The target is the bacterial UPF0102 protein C814_00649.

Target sequence: MATTRQRGALGEAFACARLLEDGYRILERNWRSGKSEIDLIAQKGNVIAFIEVKTRAQDGWCTPSQALARSQQRRIILAAVAYLRGKGIYNTGMFQPRFDLFEVVTACAGSPEVVRYRHLTSAYDTEGFDVFI

Starting nanobody, numbered sequentially rather than by an antibody scheme: QVQLQESGGGLVQAGGSLRLSCTTSGRTSGIFLLSWFRQAPGEEREFVGAIDLEVDIAYYADSVKGRFTISRDNAKNTFYLQMNSLKTEDTAVYYCAALSDDEDHGTTTDQYWGQGTQVTVSS

Here is the predicted structure of the unmutated complex.
Amino acid sequence: MATTRQRGALGEAFACARLLEDGYRILERNWRSGKSEIDLIAQKGNVIAFIEVKTRAQDGWCTPSQALARSQQRRIILAAVAYLRGKGIYNTGMFQPRFDLFEVVTACAGSPEVVRYRHLTSAYDTEGFDVFI
Amino acid sequence: QVQLQESGGGLVQAGGSLRLSCTTSGRTSGIFLLSWFRQAPGEEREFVGAIDLEVDIAYYADSVKGRFTISRDNAKNTFYLQMNSLKTEDTAVYYCAALSDDEDHGTTTDQYWGQGTQVTVSS
Repeated sequence: MATTRQRGALGEAFACARLLEDGYRILERNWRSGKSEIDLIAQKGNVIAFIEVKTRAQDGWCTPSQALARSQQRRIILAAVAYLRGKGIYNTGMFQPRFDLFEVVTACAGSPEVVRYRHLTSAYDTEGFDVFI
Repeated sequence: QVQLQESGGGLVQAGGSLRLSCTTSGRTSGIFLLSWFRQAPGEEREFVGAIDLEVDIAYYADSVKGRFTISRDNAKNTFYLQMNSLKTEDTAVYYCAALSDDEDHGTTTDQYWGQGTQVTVSS
């Protein structure tokens, strides 16, 4: 049976493969800023996507997509600002930041088989937070 | 830092099989995903499949699922694309690629490419 860590790593690598299939370039994996971590940062054209990967098993229950708590959304948005500032591209108009959720569903607990996935682009934005990006 | 070299391309009749090889060298310890792409004339580069090196699981594009298989031989630092039931639309230059984390600079992910090998499927 795969551990929680192994399931997270499987979901992240699966997401990378599907993002590559969709024409993205992977810029960062597990990028950290303070207490916050961004699972994946990827680019397609002028879009820089900050992607949170959620992995769950399908077995025994119908498990709907889980939205990120607003506190986690805020932390990811602030981390994205730090990333963009560190790259010198914050608020330059050259790139469009986007906040995504990537959902991965495995066949059962401990199974590496992915039976379903969904890339939710623009899963949340900065509306309602006092943060400009 | 990471070098990739493809081999095994060539001319094959539709319905036939071909195996491509990709040998990795250089600073390979950070590689977490190995992948195959292809590019037909006048088209954008297209994902074919990938293998996750942490759990040894392969993923495939829908267009090749069931016909292509990715495997690897760690002793030779080589991974393979076995292509069966080939179709004329599989004609392309095939590239191997690696995603690697650079331990020296934190979490930066780099993508490395091979030079490509031509596969031609004739009717």

All structures and binding changes here are computational predictions, not experimental observations.

Problem: What does G106P, in the binder's CDR3, do to the starting design?

Solution: Predicted affinity is higher, and this mutant becomes the working design. Neither residue makes steady contact with the target, and binder T109 loses a hydrogen bond to the backbone of target R29, so contacts do not explain the gain. Proline may stiffen the loop in a useful shape.

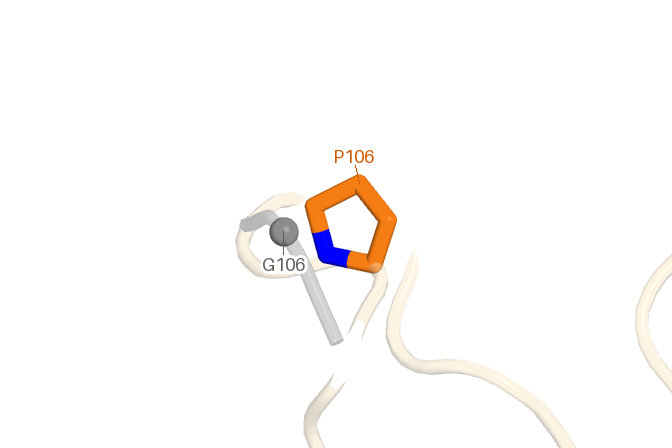
G106P, with the old residue gray and the new orange; target residues, blue in other close-ups, are too distant to be drawn. Here and below, any dashes link polar atoms that lie close in one sampled model; the text follows the consensus of the predictions, so the two can differ.

Problem: How does I57W in CDR2 compare with the working design?

Solution: The modelled interaction is about as strong, so I57 stays. Isoleucine rests against target P112, and tryptophan also reaches target E113, with no evident benefit from the extra contact.

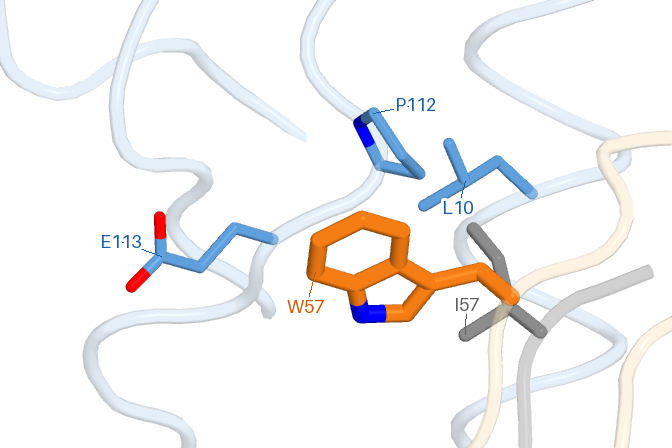
I57W beside target L10, P112 and E113.

Problem: What follows from Q111V in CDR3?

Solution: The substitution is expected to hurt and is dropped. Glutamine only grazes target L20, while valine has no steady contact. So small a contact explains little; the branched side chain may suit the loop's shape less well.

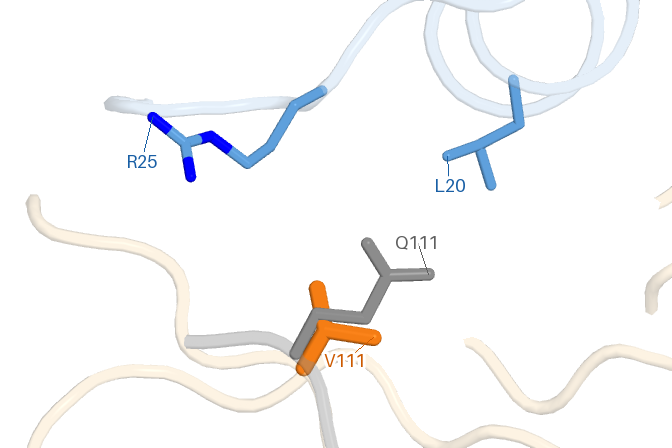
Q111V with target L20 and R25.

Problem: Does T107S in CDR3 alter predicted affinity?

Solution: It is essentially unchanged, and T107 remains. Both residues hydrogen-bond to target E28, pair backbones with R29 and lie against W31. Serine keeps the hydroxyl but lacks the methyl group, and the lost contact with target N30 seems dispensable.

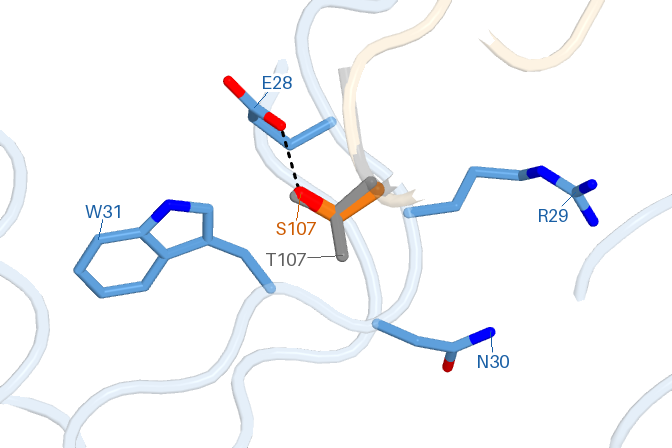
T107S with target E28, R29, N30 and W31.

Problem: What happens with T107L at the same position?

Solution: The modelled interaction gets much weaker, and the mutant is set aside. Leucine merely brushes target E28, W31 and R32. The hydrogen bonds to E28 and the R29 backbone disappear, as does one from binder T108 to E28. A bulky, branched side chain probably pushes this stretch away from the target strand.

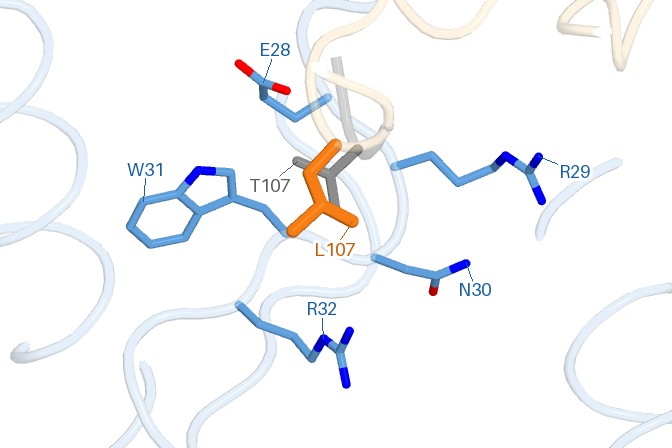
T107L with target E28 through R32.

Problem: How does L33W in CDR1 fare?

Solution: Predicted affinity is far lower, so L33 is retained. Leucine contacts A17 on the target helix, whereas tryptophan spreads over A13, C16, A17 and L20. Binder Y59 gains contact with target A13, but binder L99 loses target L20. The large ring may crowd its neighbors: touching more residues need not mean fitting better.

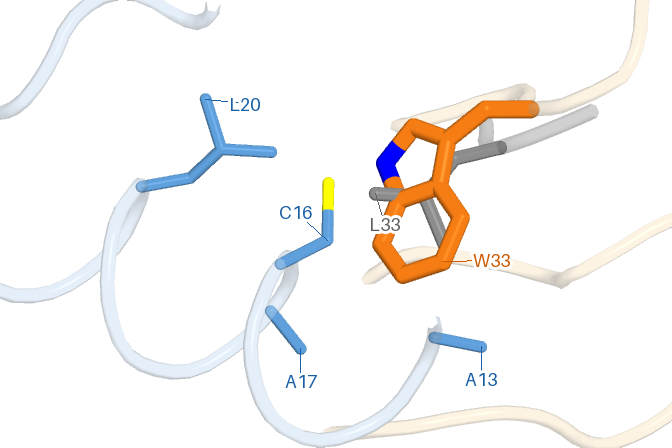
L33W with target A13, C16, A17 and L20.

Problem: What is the effect of T107A in CDR3?

Solution: It is expected to be neutral, and the working design keeps threonine. Alanine gives up the hydrogen bond to target E28 and the contact with N30, but preserves the backbone bond to R29 and the contact with W31. This suggests that backbone placement matters more here than the hydroxyl.

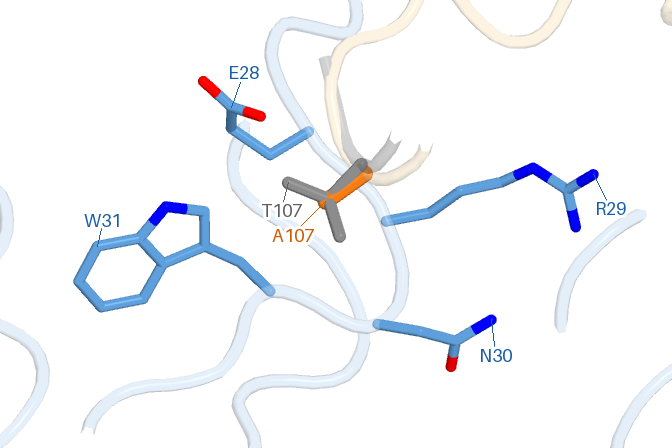
T107A with target E28, R29, N30 and W31.

Problem: What does F32Y do in CDR1?

Solution: Predicted affinity holds level, so F32 stays. Either ring lies against target R29, and binder Y59 picks up target A13 in the mutant. The added hydroxyl appears to find no partner.

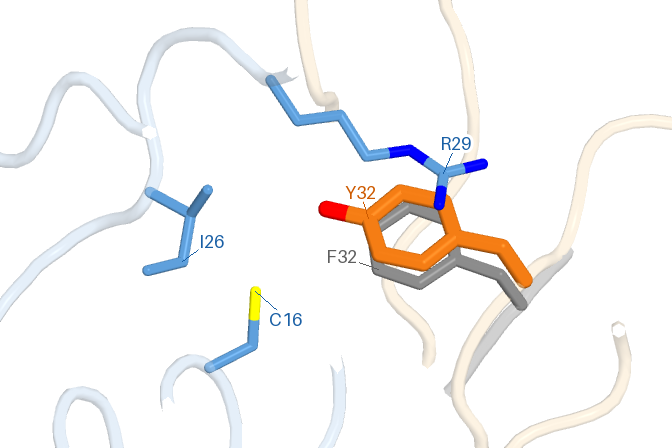
F32Y with target C16, I26 and R29.

Problem: How does the working design respond to A50D in CDR2?

Solution: This substitution is expected to hurt greatly and is discarded. Alanine lightly touches target A17. The mutant cannot be placed on the target with confidence, so its contacts are unknown. Plausibly, a larger, charged side chain is costly to bury beside the helix's nonpolar face.

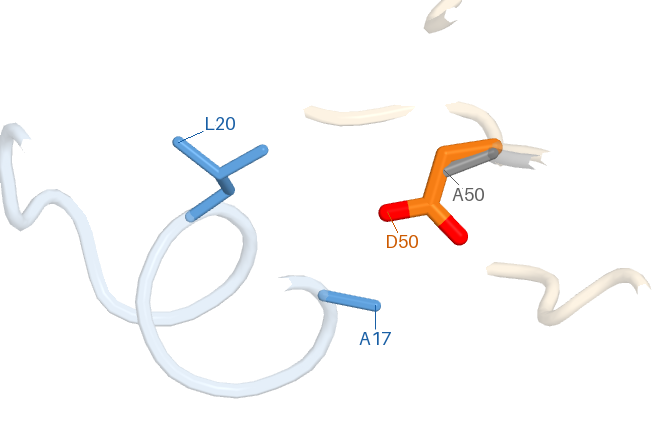
A50D, overlaid on the working design's pose, with target A17 and L20.

Problem: What comes of T109V in CDR3?

Solution: The modelled interaction gets stronger, and T109V joins G106P in the working design. Threonine contacts target I26 and forms a backbone hydrogen bond with L27. Valine keeps both and also nestles against L27, E28 and R29. Replacing a hydroxyl with a methyl preserves the shape and probably suits the nonpolar surface around I26.

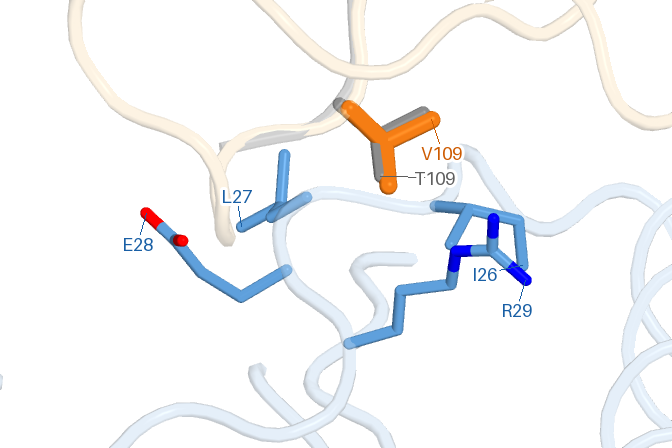
T109V with target I26, L27, E28 and R29.

Problem: With binder V109 in place, what does T107S do?

Solution: Again predicted affinity hardly moves, and T107 is kept. Serine loses target N30 but maintains the bonds to E28 and R29 and the contact with W31, just as before.

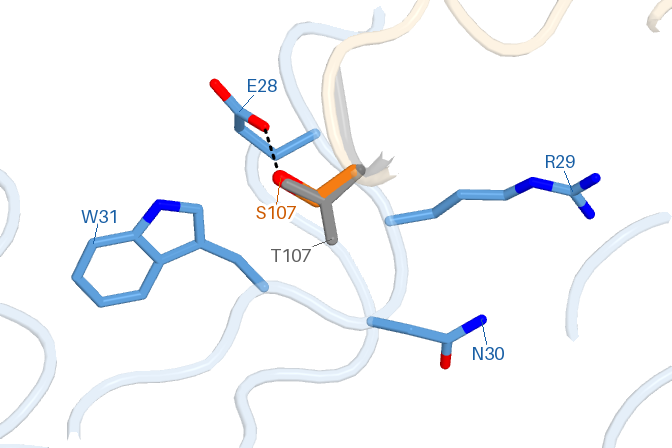
T107S in the V109 background, with target E28, R29, N30 and W31.

Problem: How does L33M in CDR1 compare?

Solution: It is expected to help and is carried forward. Methionine contacts target C16 and A17, as leucine does in this background, so the contact changes lie elsewhere. Binder E54 gains a salt bridge to target R29, and binder V55 and Y59 reach target A9 and A13, respectively. Meanwhile, binder F37 loses target L20, and binder V109 loses target R29. The flexible, unbranched methionine may let CDR2 settle closer to the helix.

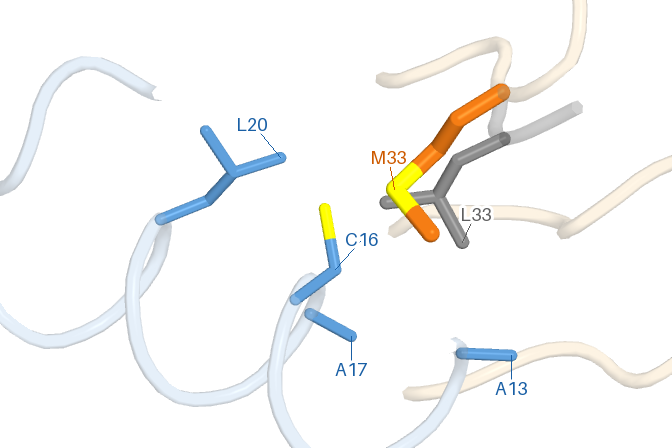
L33M with target A13, C16, A17 and L20.

Problem: What results from T107Q in CDR3?

Solution: The modelled interaction stays about the same, and the substitution is not adopted. Glutamine trades the hydrogen bond to target E28 for one to the N30 backbone, keeping the R29 backbone bond and the N30 and W31 contacts. Binder T108 and V109 gain contacts with target E28 and R29, respectively. Size alone therefore seems not to explain the leucine result; shape or polarity may matter too.

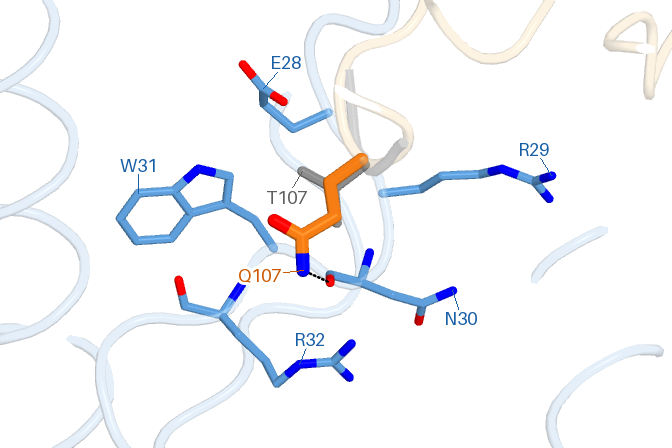
T107Q with target E28 through R32.

Problem: What is expected of E54D in CDR2?

Solution: Predicted affinity is similar, so E54 remains. Both acids form a salt bridge with target R29, whose long side chain can apparently accommodate either length.

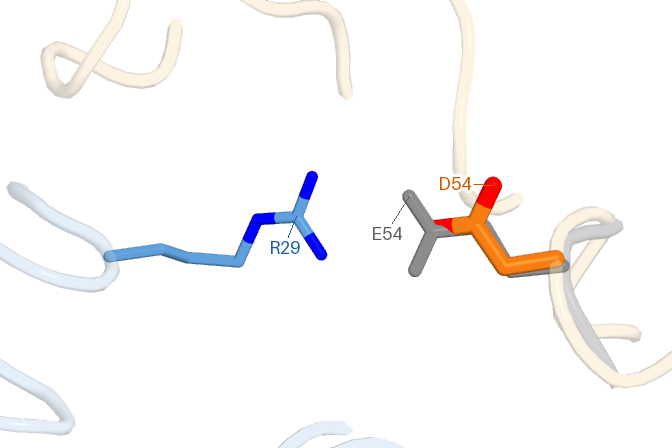
E54D with target R29.

Problem: How does F32E in CDR1 fare?

Solution: It is expected neither to help nor to hurt, and F32 stays. The ring's contact with target R29 becomes a salt bridge, and binder D52 also pairs with R29 while binder E54 lets go. Binder D110 gains a salt bridge to target R25, and binder T108 a contact with target E28, but binder L99 and V109 lose target L20 and E28, respectively. The gains and losses seem to cancel.

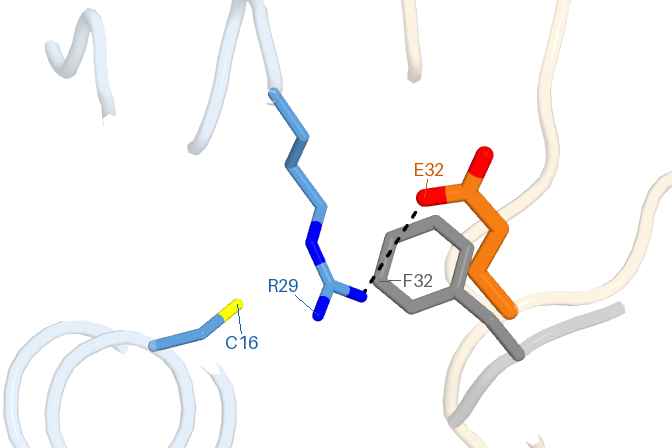
F32E with target C16 and R29.

The best design of the series is G106P/T109V/L33M, with far higher predicted affinity than the start and a confidently modelled interface.

Final sequence: QVQLQESGGGLVQAGGSLRLSCTTSGRTSGIFMLSWFRQAPGEEREFVGAIDLEVDIAYYADSVKGRFTISRDNAKNTFYLQMNSLKTEDTAVYYCAALSDDEDHPTTVDQYWGQGTQVTVSS

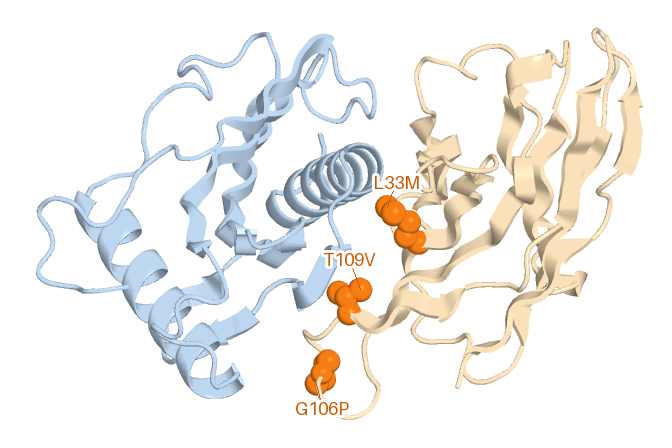
The final complex, with the target pale blue, the binder pale orange, and binder M33, P106 and V109 as orange spheres.

The predictions favor a binder that covers both the target's helix and its neighboring strand. Against the helix, from A9 to E21, they favor largely nonpolar side chains at binder M33, F47, V55, Y59 and L99. Position 33 does best with flexible methionine, and position 50 with small, uncharged alanine.

Along target I26 to W31, they favor backbone hydrogen bonds from binder positions 107 to 109, with valine at 109 and proline just ahead at 106. Position 107 accepts threonine, serine, alanine or glutamine, all of which preserve the backbone bond to target R29. That arginine's side chain is met by binder D101, either acid at 54, and an aromatic ring or glutamate at 32.

The substitutions to avoid, by these predictions, are L33W, A50D, T107L and, less severely, Q111V. Extra contacts or salt bridges alone do not ensure a stronger modelled interaction.